Mutation series on a nanobody against ribosome-binding factor A

Target, ribosome-binding factor A from Chloroherpeton thalassium: MSIRTERVAELIQRELSGIFEKELPRSGVLTTIVGVKITPDLSIARVYVSILGSKEMGASVMAHIQKENKHFRKLLSSKIRHQFKRMPSLEFYQDDLFDQAAHINELIRKANEASSPTPKPDDEA

Starting nanobody, numbered sequentially along the chain: QVQLQESGGGLVQPGGSLRLSCAASGFTSELFIMSWVRQAPGEGREWVSFIIVGNGNTYYADSVKGRFTIARDNVKNTLYLLMDSLKSDDTAVYYCAKLELISPGVATMYWGQGTQVTVSS

Structure prediction before any mutation:
């Protein structure tokens, strides 16, 4: 809503995306931080997560995120604490935006395949 | 830093047309998805259309198929939504969004601020 809360929400989303990249187990699902909303007093950051893949694996990843809440907050704090008088609490919610988009599964497949450049024929690939 | 700014919304009569634009900057990824998402008053968000940057493949929600067209100008780095045969049900705030991969298993979304489309007589 305000410029200050929007800047803080963007910061949290960016840093938490990097933390997820390093900390989440590889499970064959795509975990997306859809958005972060922060309360006006900056006390609570609500993190909306969508998980694309099997329902069983998605539920497992979401449960893991909930279980590790304090750990994620600690890692986030090490990166951004200096920007807050008090570090916000994290709340993680599962978002169903991607459940409505049948074609998102094709996006996951293509994203996971986009890692093989054409080999060069000259000396080494 | 990714920045997305929508424009082109407004008030239009049923059966009318609009063209939404989304100016995008800060893209550094080779593969990402650009999309339009809308939210009507009191409703949840609804995915409208996607385009896969890289191969140009497009996807549409059934509710807009045949009436809306998503397109991207790679030179201007601008996403468009061409909206024809507008209905009152199309009244919503329309958001431009980018889904960007951080790693094979983690993604994040960037959102514009939205542009209002109102279809009313």
């Amino acid at each position: 809503m305000s410029i200050r809360t929007e800047r803080v929400a963007e910061l949290i989303q960016r840093e938490l995306s990097g933390i997820f990249e390093k900390e989440l187990p590889r499970s064959g699902v795509l975990t997306t931080i859809v958005g972060v909303k922060i309360t006006p007093d900056l006390s609570i950051a609500r993190v909306y997560v969508s998980i694309l893949g099997s329902k069983e694996m998605g539920a497992s990843v979401m449960a893991h995120i909930q279980k590790e809440n304090k750990h994620f907050r600690k890692l986030l704090s090490s990166k951004i604490r200096h920007q807050f008088k008090r570090m916000p609490s994290l709340e993680f919610y599962q978002d169903d935006l991607f459940d409505q988009a049948a074609h998102i599964n094709e996006l996951i497949r293509k994203a996971n395949e986009a890692s093989s450049p054409t080999p060069k024929p000259d000396d080494e690939a | 830093q990714v920045q997305l700014q929508e424009s082109g919304g407004g008030l239009v009569q049923p059966g009318g047309s609009l063209r939404l634009s989304c100016a995008a900057s800060g893209f550094t990824s080779e593969l990402f998805i650009m999309s339009w998402v809308r939210q009507a008053p009191g409703e949840g968000r609804e995915w409208v259309s996607f385009i896969i940057v890289g191969n140009g493949n497009t996807y549409y929600a059934d509710s807009v198929k045949g009436r809306f067209t998503i397109a991207r100008d790679n030179v201007k780095n601008t996403l468009y939504l061409l909206m024809d045969s507008l209905k009152s049900d199309d009244t919503a705030v329309y958001y431009c969004a980018k889904l960007e991969l951080i790693s094979p298993g983690v993604a994040t979304m960037y959102w514009g601020q939205g542009t209002q489309v109102t279809v009313s007589s």

All structures and binding changes described here are computed predictions, not experimental observations.

Step 1. Flag on proline in place of the binder's Phe32, in CDR1: no predicted change in affinity. Neither the aromatic ring nor the proline keeps a steady contact with the target, so there appears to be little to lose here. The starting design remains the baseline.

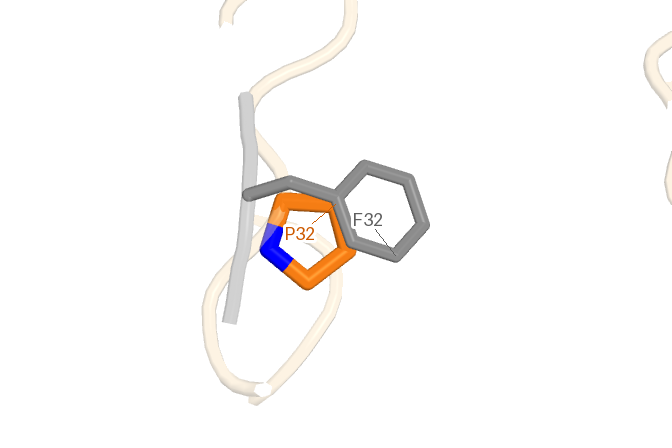
Proline in place of Phe32, with the old binder laid onto the new pose, the old side chain gray and the new one orange; target residues, blue in close-ups, are too distant to appear. Each close-up shows one of several predicted models, with close polar atoms joined by dashes; only those that persist from model to model count as bonds in the text.

Step 2. Swap in tyrosine in place of Glu100, in CDR3, and the binder is predicted to bind much like the baseline. Neither side chain engages the target. Elsewhere, binder Ile52 gains contact with target Ala111, while binder Met109 loses target Phe98. The mutation is not kept.

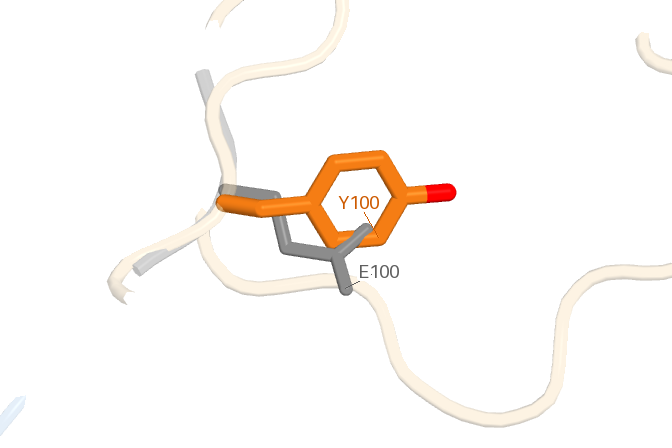
Tyrosine in place of Glu100, with no target residue near enough to draw.

Step 3. Here's what glutamine in place of Tyr59 (CDR2) and isoleucine in place of Leu101 (CDR3) do together: they leave predicted affinity about unchanged. Position 59 trades target His103 for Leu107 on the same helix. Position 101 leaves target Leu30 and only grazes Ile108 and Asn112, and binder Trp47 loses target Leu97 and Phe98. The contacts do not explain why these losses cost so little. Neither mutation is kept.

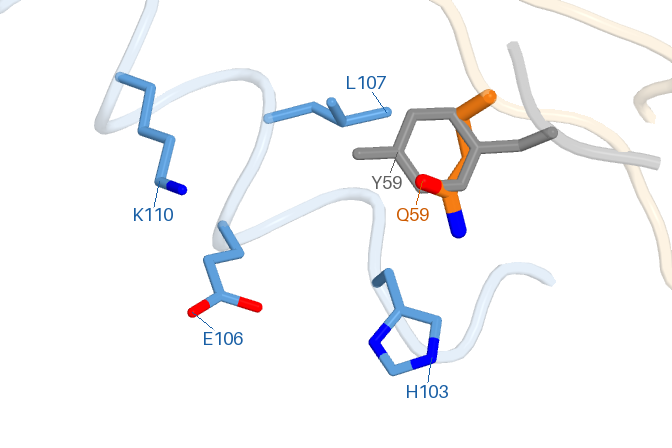
Glutamine in place of Tyr59, beside target His103, Glu106, Leu107 and Lys110.

Step 4. So, valine in place of Ile33 (CDR1) plus histidine in place of Gly105 (CDR3), versus the baseline: the variant is predicted to bind tighter. Position 33 has no steady target contact before or after. Gly105 offers only a backbone-to-backbone hydrogen bond with target Thr31. Histidine keeps it, adds hydrogen bonds to the backbone of target Glu21 and Leu24, and rests against those residues and Arg26. Binder Pro104 also reaches target Arg26. A polar ring suits this spot, where a helix gives way to a loop with backbone groups available. Histidine is the likelier contributor, though this step cannot separate the mutations. Both enter the baseline.

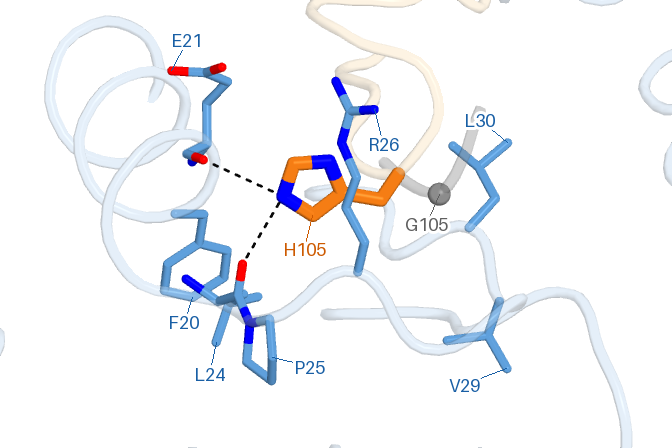
Histidine in place of Gly105, among target residues including Glu21, Leu24 and Arg26.

Step 5. With glutamate in place of Met34, in CDR1, the binder is expected to hold the target more tightly. Neither residue makes steady contact, but binder Phe32 now lies against target Ile108 and Ala111. Binder Pro104 gives up target Arg26 and forms a backbone hydrogen bond to target Asn112. The effect seems indirect, perhaps a shift in how the loops sit. Glu34 joins the baseline.

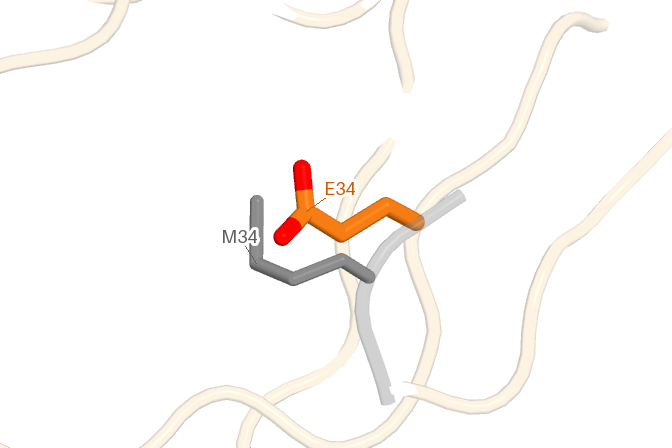
Glutamate in place of Met34, with no target residue close enough to show.

Step 6. With tryptophan in place of Phe50 (CDR2) and asparagine in place of His105 (CDR3), modelled binding is about as strong as in the baseline. Position 50 exchanges target Ile104 and Leu107 for Ala101. Asn105 keeps the backbone bond with target Thr31 and loses histidine's other contacts, but hydrogen-bonds to the backbone of target Pro25. Binder Thr108 gains a hydrogen bond to target Ser17. Another polar side chain may therefore serve at 105, although the mutations could be offsetting each other. Neither is kept.

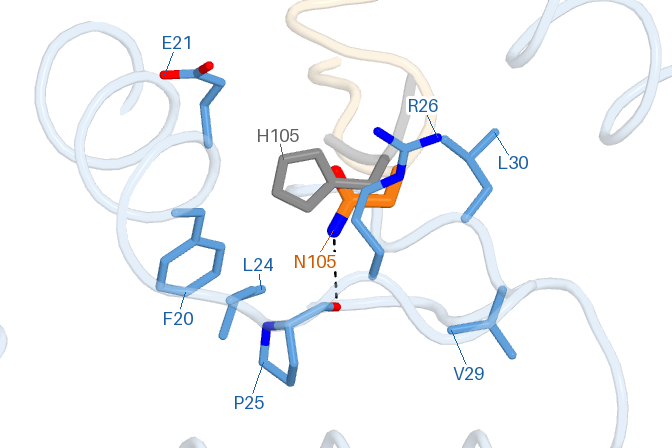
Asparagine in place of His105, near target Glu21, Leu24, Pro25 and Arg26.

Step 7. Flag on proline in place of Ile52, in CDR2: a predicted affinity loss. Isoleucine only brushes target Ala111, whereas proline sits against target Leu107. Binder Phe50 gains target His103, but binder Phe32 loses target Ile108. These exchanges do not clearly explain the loss; proline's restricted backbone may distort the loop. Ile52 stays.

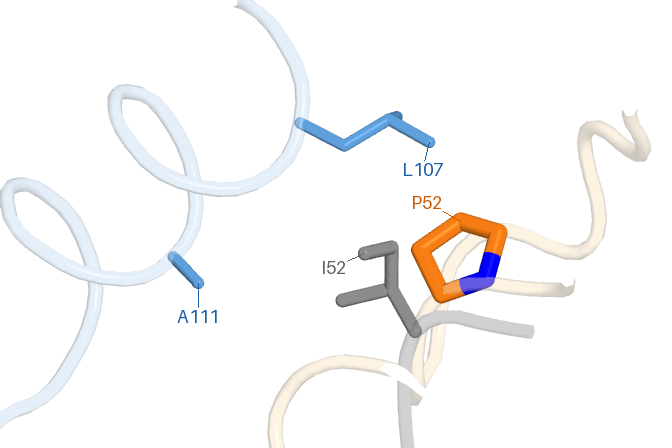
Proline in place of Ile52, with target Leu107 and Ala111.

Step 8. Swap in leucine in place of Met109, in CDR3, and the result is a weaker predicted binder. The backbone hydrogen bonds to target Gln13 and Ile33 survive, as does contact with Val34, but target Thr32 and Phe98 are lost. Branched leucine probably lacks the reach of the flexible methionine. Elsewhere, binder Val2 gains a backbone hydrogen bond to target Glu10, binder Phe32 leaves target Ala111, and binder Trp47 loses its bond to the backbone of target Leu97. Met109 stays.

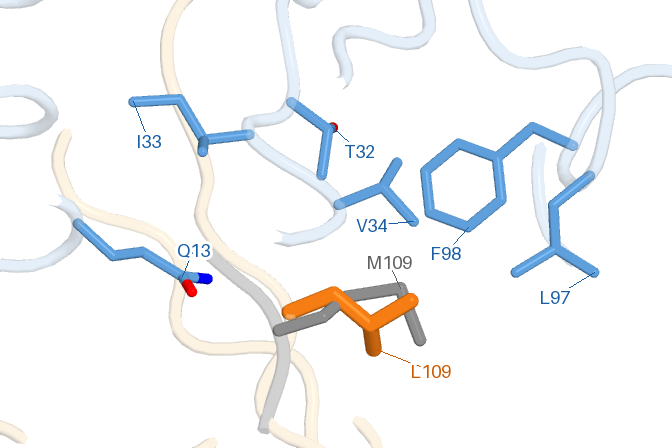
Leucine in place of Met109, among target Gln13, Thr32, Ile33, Val34, Leu97 and Phe98.

Step 9. Here's what phenylalanine in place of both Leu99 and Leu101, in CDR3, does to this binder: it lowers predicted affinity. Phe99 keeps target Phe98 and adds Thr32 and Ile108, while Phe101 keeps target Leu30 and adds Ile108 and Asn112. Binder Phe32, however, loses target Ile108 and Ala111. The larger rings may crowd it off the helix, so added contacts need not mean a better fit. Both leucines stay.

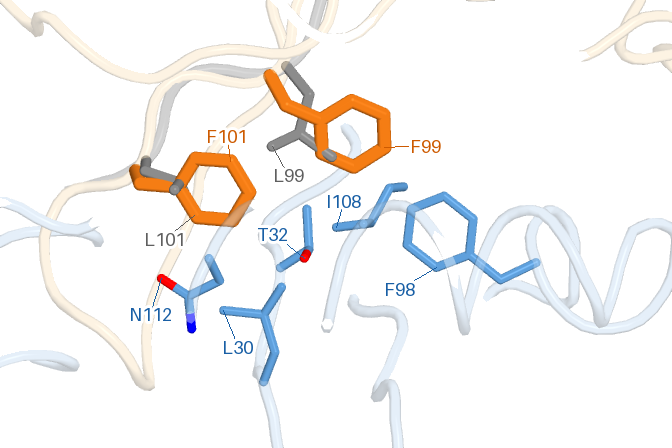
Phenylalanines in place of Leu99 and Leu101, with target Leu30, Thr32, Phe98, Ile108 and Asn112.

Step 10. So, leucine in place of His105, versus the baseline: the variant is predicted to bind more weakly. Leucine still touches target Arg26 and keeps the backbone bond with Thr31, but the contacts and hydrogen bonds with target Glu21 and Leu24 disappear. A hydrocarbon side chain cannot make those bonds, which probably accounts for the loss. His105 stays.

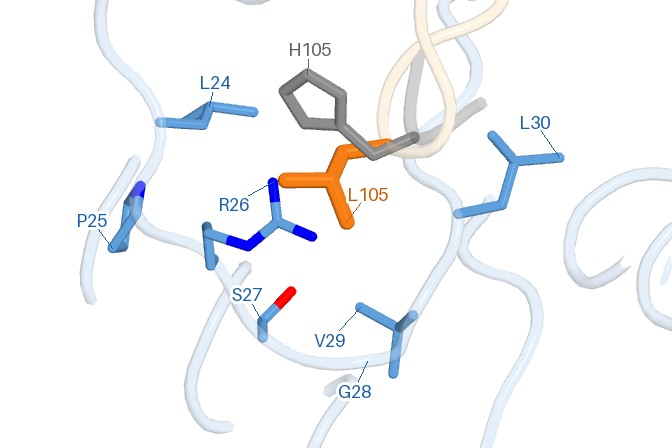
Leucine in place of His105, beside the target stretch from Leu24 to Leu30.

Step 11. With proline in place of Leu31, in CDR1, the binder is expected to grip the target more tightly. Neither the baseline's leucine nor the proline has a steady target contact, and the only gain is binder Ile52 settling against target Ala111. Proline may stiffen CDR1 in a useful shape, but the contacts explain little. Pro31 joins the baseline.

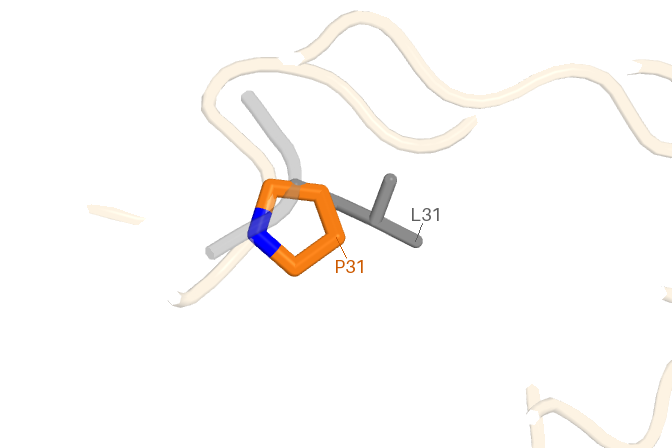
Proline in place of Leu31, with no target residue within drawing range.

Step 12. With tyrosine in place of Pro104, in CDR3, computed binding is about as strong as in the baseline. The backbone hydrogen bond to target Asn112 persists, and the tyrosine adds contact with target Arg26. That extra contact with a long, flexible side chain seems to be worth little. Pro104 stays.

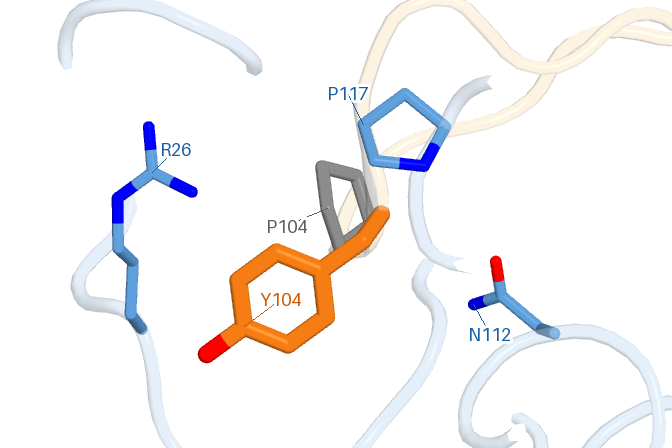
Tyrosine in place of Pro104, with target Arg26, Asn112 and Pro117.

Step 13. Flag on glycine in place of Val106, in CDR3: a large predicted affinity loss. Valine nestles against target Phe20 and Glu21. The variant cannot be placed reliably on the target, so its contacts are unknown. Glycine plausibly both removes a hydrophobic anchor and loosens the loop. Val106 stays.

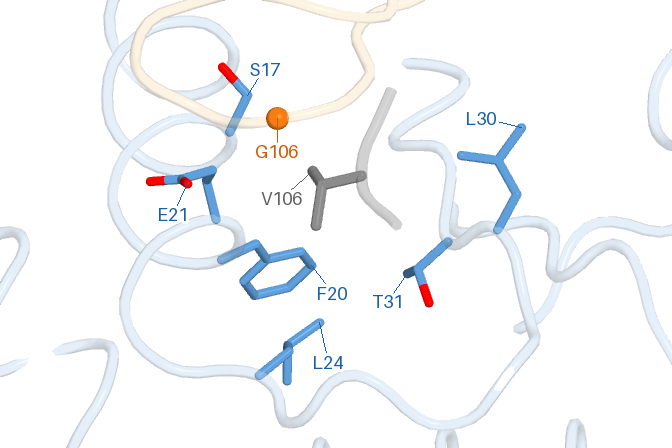
Glycine in place of Val106, with the variant laid onto the earlier design's pose near target Ser17, Phe20, Glu21 and Leu24.

Step 14. Swap in asparagine in place of Met109 and predicted binding ends up far weaker. Asparagine keeps the backbone bonds to target Gln13 and Ile33, still touches Val34, and even adds a hydrogen bond to that residue's backbone. It loses target Thr32, Leu97 and Phe98. Binder Trp47 also leaves target Leu97 and Phe98 for Gln100 and Ala101, while binder Val37 picks up target Leu97. A short polar amide seems a poor match for this largely hydrophobic patch. The baseline is unchanged.

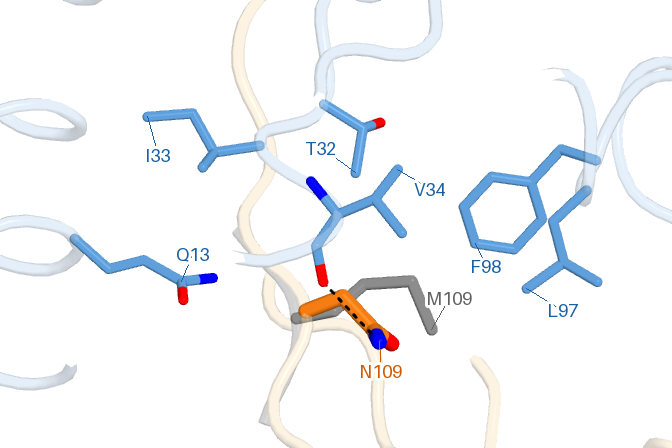
Asparagine in place of Met109, among target Gln13, Thr32, Ile33, Val34, Leu97 and Phe98.

Step 15. Here's what arginine in place of Phe50 (CDR2) and lysine in place of Ile102 (CDR3) do together: they lower predicted affinity sharply. Position 50 abandons target Ile104 and Leu107 to touch and hydrogen-bond with His103. Lys102 keeps target Ser17 but loses Glu21. Binder Phe32 trades target Asn112 for Leu107 and Lys110, and binder Val33 also reaches Leu107. In the binder's framework, Arg45 loses its backbone bond to target Gln100, and Trp47 loses target Ile104. Placing charges where nonpolar side chains fitted is a likely cause, though neither mutation can be blamed alone. Neither is kept.

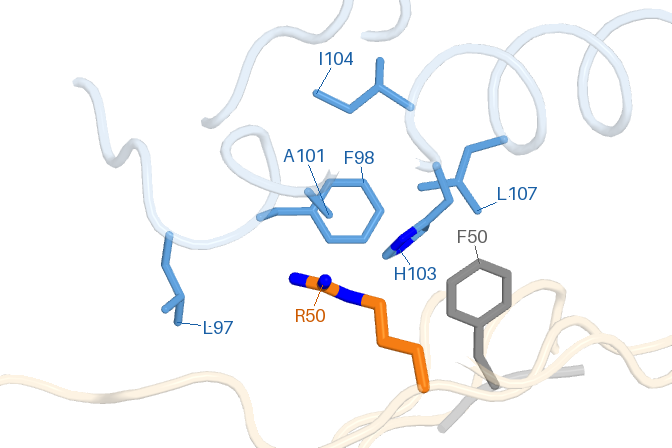
Arginine in place of Phe50, near target residues including His103, Ile104 and Leu107.

Step 16. So, glycine in place of Ala107, in CDR3, versus the baseline: they are predicted to bind about the same. Contact with target Leu30 and Thr32 goes with the methyl group, but the backbone hydrogen bonds to target Thr31 and Ile33 remain. Binder Leu99 shifts from target Phe98 to Thr32, and binder Ile102 loses target Ser17. Position 107 appears to work mainly through backbone pairing with the target's strand. Ala107 stays.

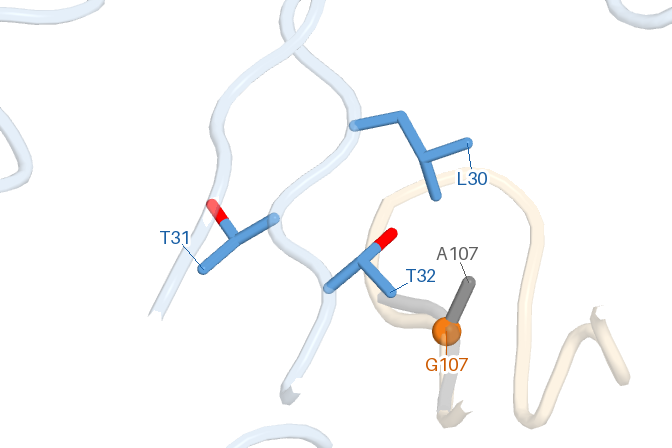
Glycine in place of Ala107, alongside target Leu30, Thr31 and Thr32.

Step 17. With glycine in place of His105, modelled binding is far weaker than in the baseline. Only the backbone bond with target Thr31 remains at this position. The interactions with target Glu21, Leu24 and Arg26 vanish, and binder Pro104 loses its bond to target Asn112. Because Val33 is still present, this reversal isolates the histidine and supports it as the source of the gain in step 4. His105 stays.

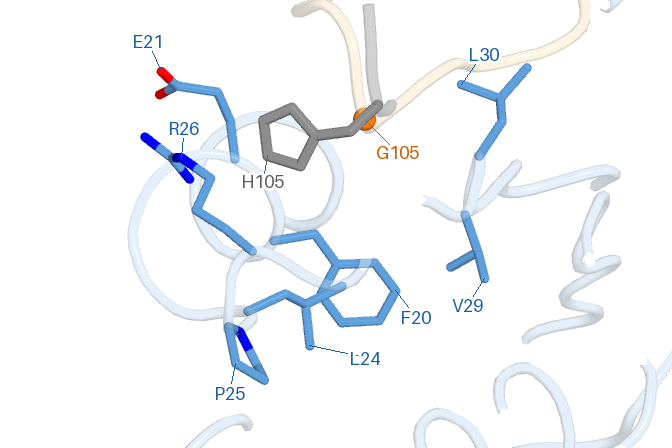
Glycine in place of His105, near target Glu21, Leu24, Pro25 and Arg26.

Step 18. Flag on methionine in place of Thr108, in CDR3: a predicted affinity loss. Threonine hydrogen-bonds to target Gln13 and touches Ser17. Methionine lies against target Gln13, Arg14 and Ser17 without that bond. Binder Trp47 gains target Ala101 and binder Val106 gains target Ser17, while binder Ile52 and Tyr59 lose target Ala111 and Ile104, respectively. A small hydroxyl-bearing side chain probably suits this polar helix face better than a long nonpolar one. Thr108 stays.

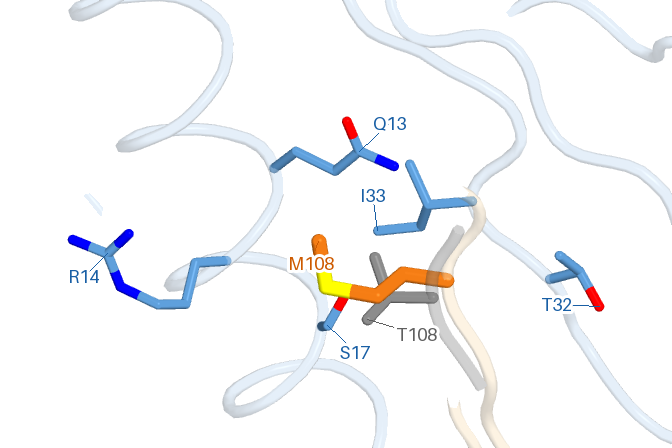
Methionine in place of Thr108, with target Gln13, Arg14, Ser17, Thr32 and Ile33.

The best design is the baseline set in step 11, carrying Pro31, Val33, Glu34 and His105. It is predicted to bind far better than the starting nanobody, and its interface is modelled with confidence.

Final sequence: QVQLQESGGGLVQPGGSLRLSCAASGFTSEPFVESWVRQAPGEGREWVSFIIVGNGNTYYADSVKGRFTIARDNVKNTLYLLMDSLKSDDTAVYYCAKLELISPHVATMYWGQGTQVTVSS

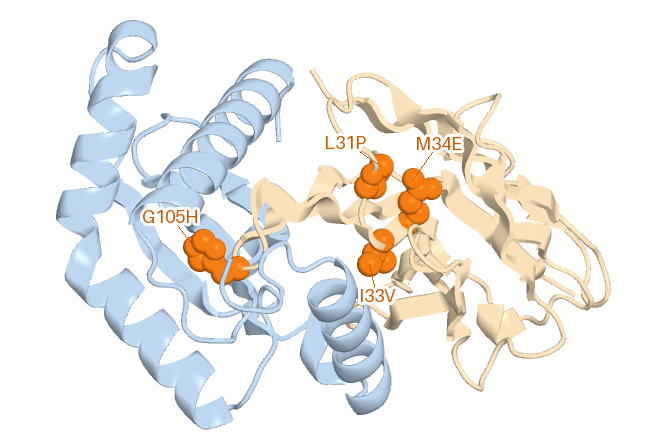
The whole final complex, with the target pale blue, the binder pale orange and the side chains that differ from the start as orange spheres.

The predictions favor a binder whose CDR3 pairs its backbone with the target strand at Thr31 and Ile33, through binder positions 105, 107 and 109. At 105 they favor a polar side chain that can hydrogen-bond to the target backbone around Glu21 to Pro25: histidine has the best support, and asparagine may serve. Valine suits 106, against target Phe20, and threonine suits 108, where it bonds to target Gln13. Position 109 does best with long, flexible, nonpolar methionine, spanning target Thr32, Val34, Leu97 and Phe98. Binder positions 104 and 107 are more forgiving, accepting tyrosine and glycine, respectively, with their backbone bonds intact.

The favored design also covers the target's helical stretch from Leu97 to Asn112 with the binder's aromatic and aliphatic Phe32, Trp47, Phe50, Ile52, Tyr59, Leu99, Leu101 and Trp111. Binder Pro31 and Glu34 help without steady target contacts, perhaps by shaping the loops. On the binder, the predictions argue against glycine at 105 or 106, leucine at 105, methionine at 108, leucine or asparagine at 109, and proline at 52. They also disfavor paired phenylalanines at 99 and 101, and paired positive charges at 50 and 102.